# An antibody Fv against a DUF2188 domain-containing protein

Target sequence: MQSEMIDVHSLREARALAAACANAEDASVWRWFSGLLESGKIRWCLSHDGWLVTVNHRHVATAASFDDAIRAAKAQSNFMPT

Starting Fv: VH: QVQLQESGPGLVKPSETLSLTCTVSGFTDIFPGIHWVRQAPGKGLEWLGVIDLYGDSYYNTPFTSRLTISVDTSKNQFSLKLSSVTAADTAVYYCAREFNLYFDHWGQGTLVTVSS VL: EIVLTQSPDFQSVTPKEKVTITCRASQSVESILHWYQQKPDQSPKLLIKHASTLHSGIPSRFSGSGSGTDFTLTINSLEAEDAATYYCQQARSDVWTFGQGTKLEIK

Folding the sequences together gives this model.
Amino acid sequence: MQSEMIDVHSLREARALAAACANAEDASVWRWFSGLLESGKIRWCLSHDGWLVTVNHRHVATAASFDDAIRAAKAQSNFMPT
Amino acid sequence: QVQLQESGPGLVKPSETLSLTCTVSGFTDIFPGIHWVRQAPGKGLEWLGVIDLYGDSYYNTPFTSRLTISVDTSKNQFSLKLSSVTAADTAVYYCAREFNLYFDHWGQGTLVTVSS
Amino acid sequence: EIVLTQSPDFQSVTPKEKVTITCRASQSVESILHWYQQKPDQSPKLLIKHASTLHSGIPSRFSGSGSGTDFTLTINSLEAEDAATYYCQQARSDVWTFGQGTKLEIK
């Protein structure tokens, strides 16, 4: 086994990579969202079922939180080319 | 106030192309979705498709091969062309403004009859 | 394609009575279900949006309820001007559909 060793440097590197990946994903979501917002192509409202998001006048996501709804909308829109 | 007006020939021969124009005025600063909906005489409403001001469109499945919806933003005009028409395409054609997935403004409609 | 089935197809009603019209979806539309009124030779008119929200300028005798697959339009104390055909409409799916319509007549 392990020999090992849970190497403190390896744990730090794994955490740094995970944080960098999370930050990159957040930045990607924000750039996608703000681009659509500035062009007026994304809208949302709060409904009984949660946050309803539309892109190009089509429903793309509903989720309990705004953050989850926007992330789901980005994922759905990537499979529905403009 | 948002207003929509359909126009075009009332009579079209079978196999030809139906061509309609929707002229829209009173837009606020929000980018509207303009939809086309039709209603055969004595029948219900049928959604045809949607377009935005940038020309991005989406059509109801049975019409994808025959329908073209387009926009001329310099004239605030939206056009519908339906090719290879038959008597089944006889209907009142409406354009409608959509906001958050519902239609809050409708044109008065124009009857198109497909007949020899 | 999500099919919307309205009930009844037709109803003859007495003024001041309560009228209930139902719309059933073949699969869930969440709350993305709207109601329209259409009088003869007129364009449809929005009544209720997103299942239960009354559109601006619509009389309070109209109300909507439901979510998922079962929806109801209610007219409390029917008036003569409410004689019309009523349609539900969903926009949950990419292809939008209407119910077949419910025609109300005044006795």

The site on this DUF2188 domain-containing protein ran mainly from L37 to T62, across a helix end, strands and their connecting loops. It offered basic residues (K41, R43, R58), three histidines (H48, H57, H59), the acidic D49 and a largely nonpolar patch around W44, C45 and L52.

Binder residues carry H: or L: for the heavy or light chain, each numbered sequentially; target residues have no prefix. All structures and binding outcomes here were predicted by computer, not measured. The starting Fv was the first incumbent, or best design so far.

## The heavy-chain loops and the target's arginines

Trial 1 combined H:F99D and H:N100I in CDR-H3, where the phenylalanine had rested against R43 and the asparagine had only grazed it. The pair was predicted to boost binding and became the incumbent. H:D99 formed a salt bridge with R43, while H:I100 packed against R43, W44 and C45. Charge pairing and nonpolar burial could both have contributed.

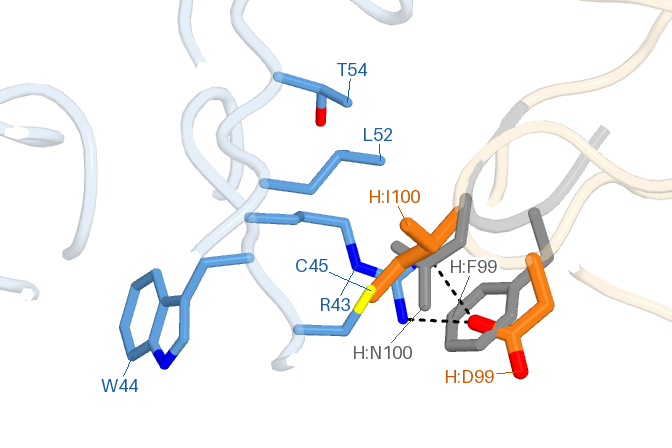
H:F99D and H:N100I, with old side chains gray, new ones orange, and target residues including R43, W44 and C45 blue. Each close-up shows one of several predicted models, with close polar atoms joined by dashes; some don't hold up in repeat predictions, and the text doesn't count them.

Trial 2 paired H:Y58D with L:D94Y. Both original residues lay against R58, the aspartate also forming a salt bridge. Predicted binding hardly moved, and the incumbent stayed. H:D58 took over the bridge, while L:Y94 packed against R58 and made a backbone hydrogen bond to it, apparently an even trade.

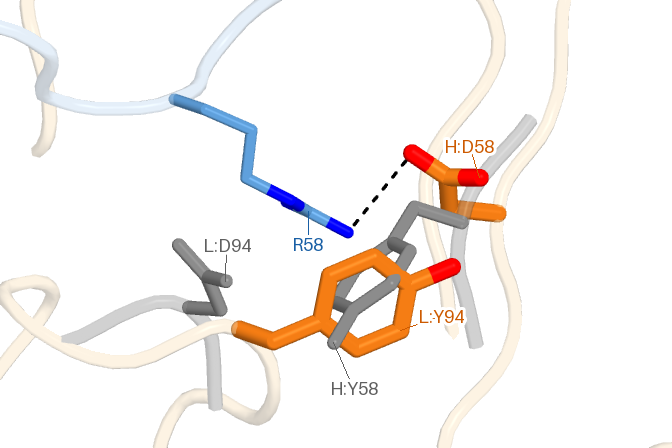
H:Y58D and L:D94Y around R58.

In trial 3, H:D99W replaced the aspartate paired with R43. This was predicted to diminish binding. Tryptophan only brushed the arginine, and new contacts between H:Y58 and N56 did not compensate, suggesting that charge served this position better than aromatic bulk.

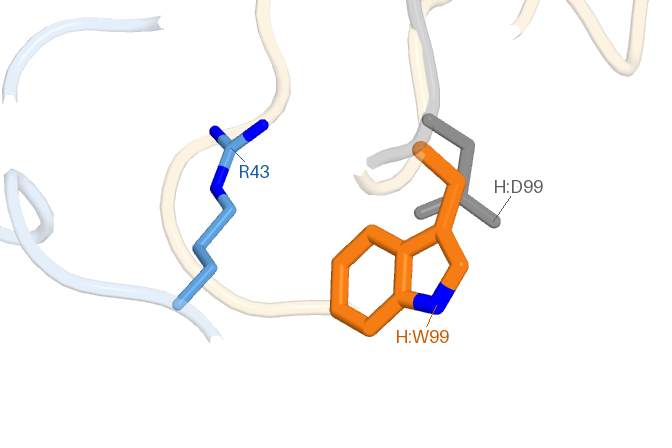
H:D99W beside R43.

Trial 4 introduced H:G33H and H:V50Y near H57, which the glycine had skimmed and the valine had packed against. The replacements were predicted to diminish binding. No reliable pose emerged, so crowding by the two rings remained a conjecture.

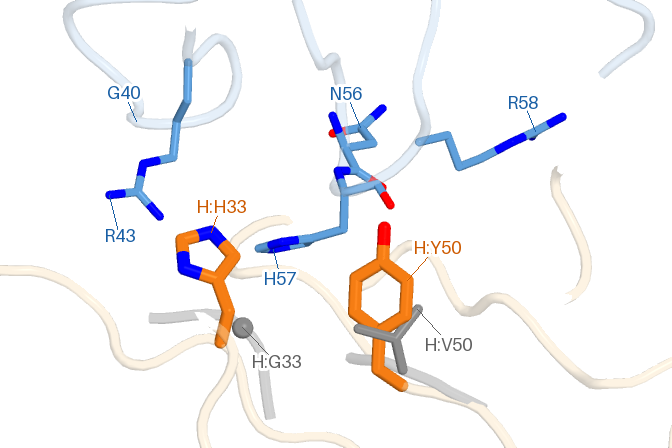
H:G33H and H:V50Y laid onto the incumbent's pose near N56, H57 and R58.

Trial 5, H:I100T, altered the residue lying across R43, W44 and C45. Predicted binding diminished. Threonine kept the same partners, but its smaller, more polar side chain probably covered them less well. Elsewhere, H:Y54 gained a hydrogen bond to the E38 backbone and H:L101 reached H57, while L:R92 left H59.

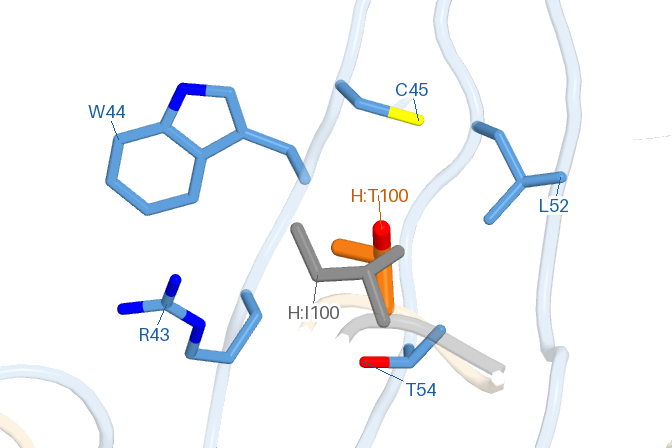
H:I100T against R43, W44 and C45.

## The face around D49, L52 and H59

Trial 6 made L:H50N in CDR-L2, where histidine had lightly touched C45, H48 and L52. The replacement was predicted to diminish binding. Asparagine retained only a glancing contact with L52, so the ring may have filled useful space.

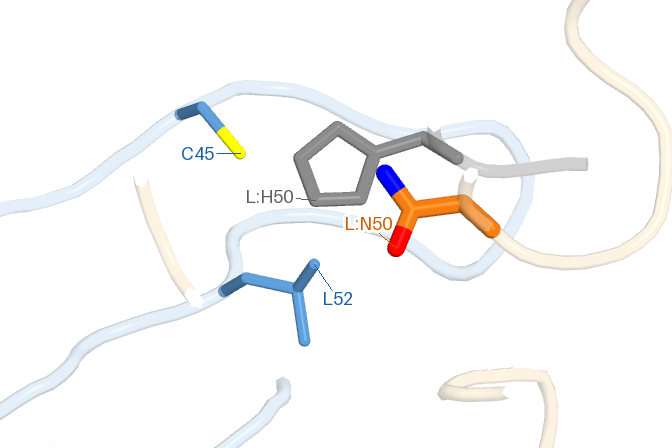
L:H50N near C45 and L52.

Trial 7, L:E30S, removed a glutamate that hydrogen-bonded to T62 but sat near the similarly charged D49. Its computed effect was to diminish binding. Serine lost T62 and scarcely reached D49; presumably the hydrogen bond had outweighed any repulsion.

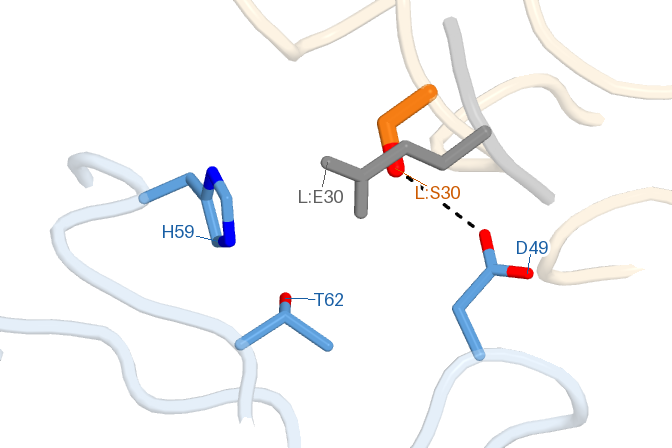
L:E30S with D49, H59 and T62.

Trial 8 combined H:L101R and L:R92N. The leucine had nestled against L52, T54 and H59, and the arginine against H59. Together they were predicted to diminish binding sharply. The complex could not be modelled with confidence. Forcing a charge into the leucine's seat was a plausible cause, but neither replacement was tested alone.

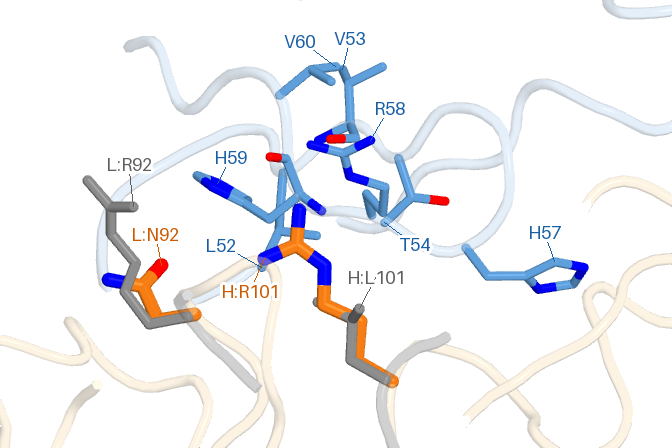
H:L101R and L:R92N laid onto the incumbent's pose near L52, T54 and H59.

In trial 9, L:S31D changed a serine that hydrogen-bonded to D49 through both side chain and backbone. It was predicted to boost binding and was carried forward. Aspartate kept the backbone bond, packed against D49, and added hydrogen bonds to S47 and the backbones of H48 and D49. Backbone amides suit a carboxylate, and this network probably repaid the cost of bringing two acids together.

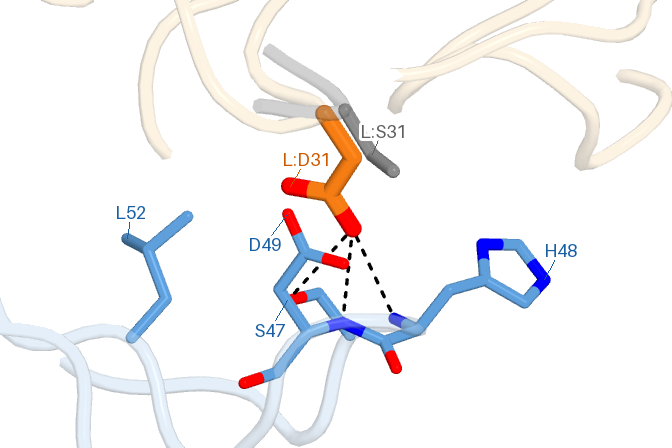
L:S31D beside S47, H48 and D49.

## The target loops bearing H57, H48 and K41

Trial 10 tried H:G33N at the glycine that lightly touched H57. Modelled binding was diminished. Asparagine hydrogen-bonded to H57 and packed against it, and H:D52 also made contact, but H:E98 lost both its hydrogen bond and its packing there. The new interactions seemed to have displaced better ones.

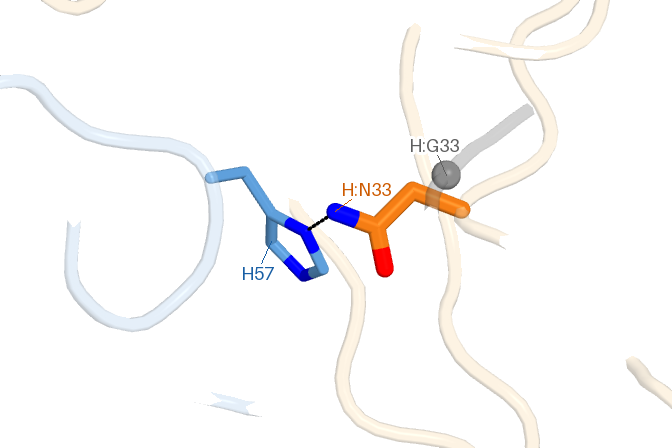
H:G33N beside H57.

Trial 11 made L:T53H at a threonine just within reach of H48. This was predicted to diminish binding. The new histidine made equally little contact, and neighbouring L:S52 lost its hydrogen bond to H48, a possible source of the penalty.

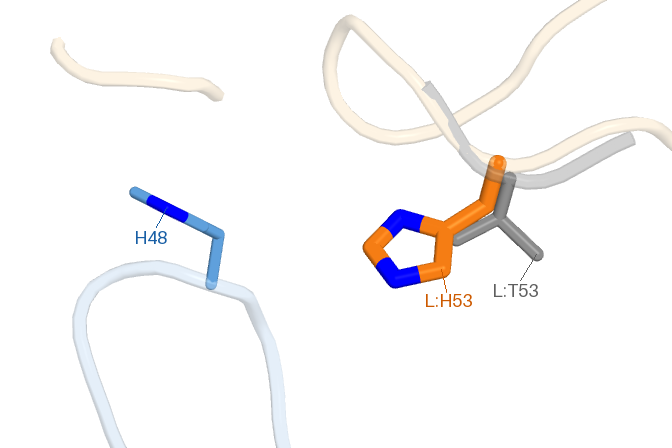
L:T53H near H48.

Trial 12 joined H:F31N with H:Y54D. In the incumbent, the phenylalanine had no consistent partner and the tyrosine leaned on S39. A predicted boost in binding made this the new incumbent. H:N31 hydrogen-bonded to the S39 backbone and packed against G40, while H:D54 joined H:D52 and H:D56 in salt-bridging K41. The H:G33 backbone also gained a hydrogen bond to H57. Better polar pairing likely helped, though the replacements' shares could not be separated.

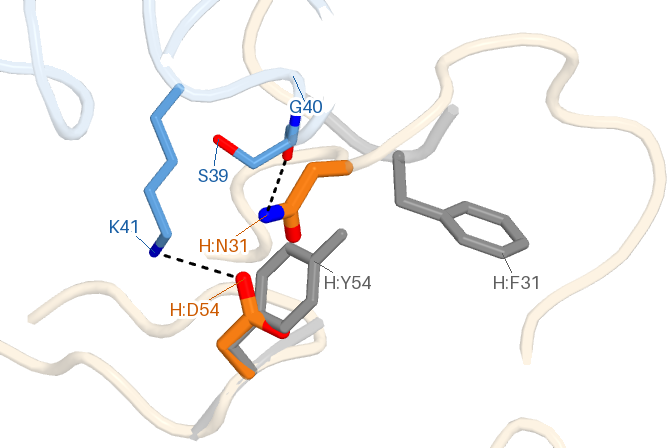
H:F31N and H:Y54D with S39, G40 and K41, the old binder laid onto the new pose.

Trial 13, H:G33T, replaced the glycine whose backbone now bonded to H57. The prediction was for diminished binding. Threonine packed against H57 without that bond, and H:E98 again lost its hold, suggesting little room for a side chain. In addition, H:R97 came close to the positive R43, and L:D31 lost its bond to the H48 backbone.

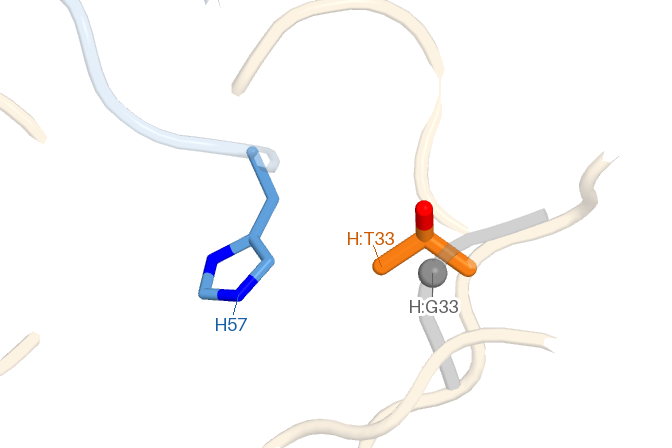
H:G33T beside H57.

## The light-chain contacts near H48

Trial 14 made L:S52Y at the serine hydrogen-bonded to H48. Predicted binding was essentially unchanged, so the incumbent stood. Tyrosine packed against the histidine instead, perhaps recovering about what the hydrogen bond had supplied.

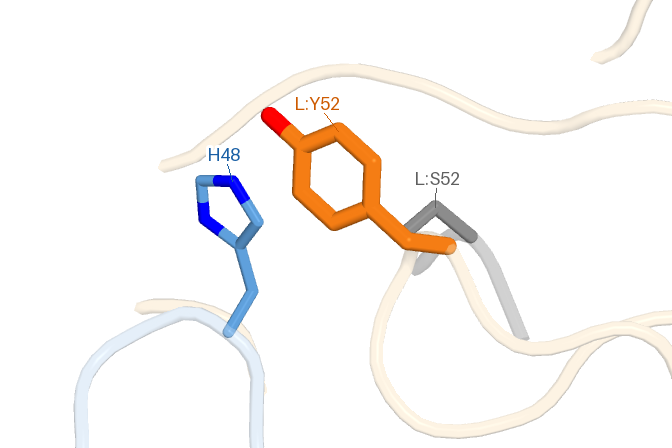
L:S52Y beside H48.

Trial 15 coupled the reversion L:D31S with L:W96Y. The aspartate had engaged S47, H48 and D49, whereas the tryptophan had only grazed H57. The pair left predicted binding about level and was not kept. Serine hydrogen-bonded only to D49, and tyrosine to the H57 backbone. Given trial 9, the tyrosine may have offset a loss, but it was never tested alone.

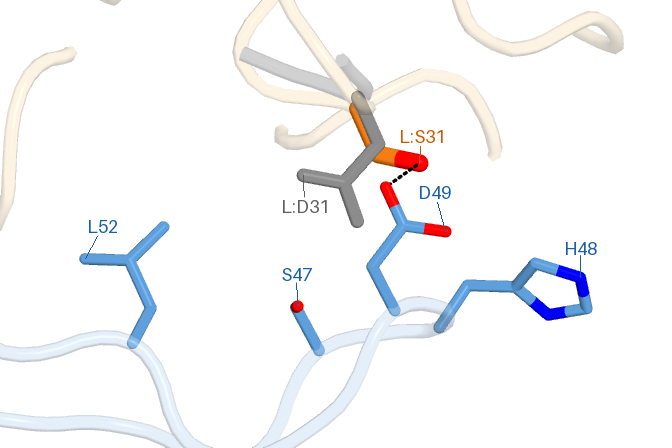
L:D31S beside S47, H48 and D49.

## The assembled interface

The best design came from trial 12: VH: QVQLQESGPGLVKPSETLSLTCTVSGFTDINPGIHWVRQAPGKGLEWLGVIDLDGDSYYNTPFTSRLTISVDTSKNQFSLKLSSVTAADTAVYYCAREDILYFDHWGQGTLVTVSS VL: EIVLTQSPDFQSVTPKEKVTITCRASQSVEDILHWYQQKPDQSPKLLIKHASTLHSGIPSRFSGSGSGTDFTLTINSLEAEDAATYYCQQARSDVWTFGQGTKLEIK

It carried H:F31N, H:Y54D, H:F99D, H:N100I and L:S31D, which together were predicted to boost binding greatly over the start. Its interface was modelled with moderate confidence.

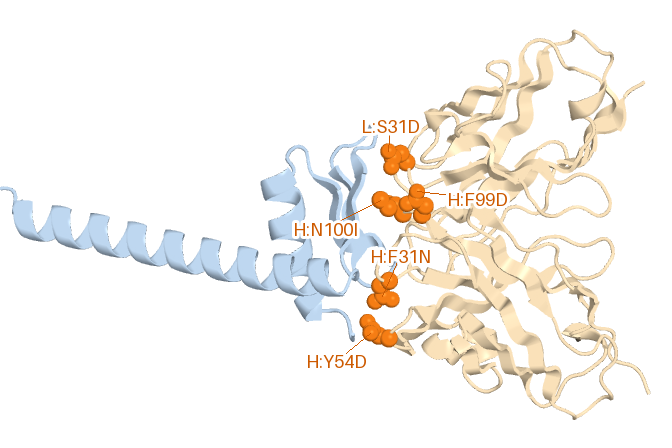
The whole complex, with the target pale blue, the binder pale orange and side chains differing from the start as orange spheres.

The predictions favored acids facing the target's basic residues: H:D99 at R43, and H:D52, H:D54 and H:D56 around K41, alongside polar H:N31 at the S39 backbone. Over the strands they favored aliphatic side chains, H:I100 and H:L101. On the light chain they preferred hydrogen-bonding carboxylates, L:E30 and L:D31, despite nearby D49, and the ring of L:H50. They argued against tryptophan in place of H:D99, threonine in place of H:I100, the H:L101R and L:R92N pair, and every side chain tried at H:G33, where glycine appeared to leave H57 free to engage H:E98.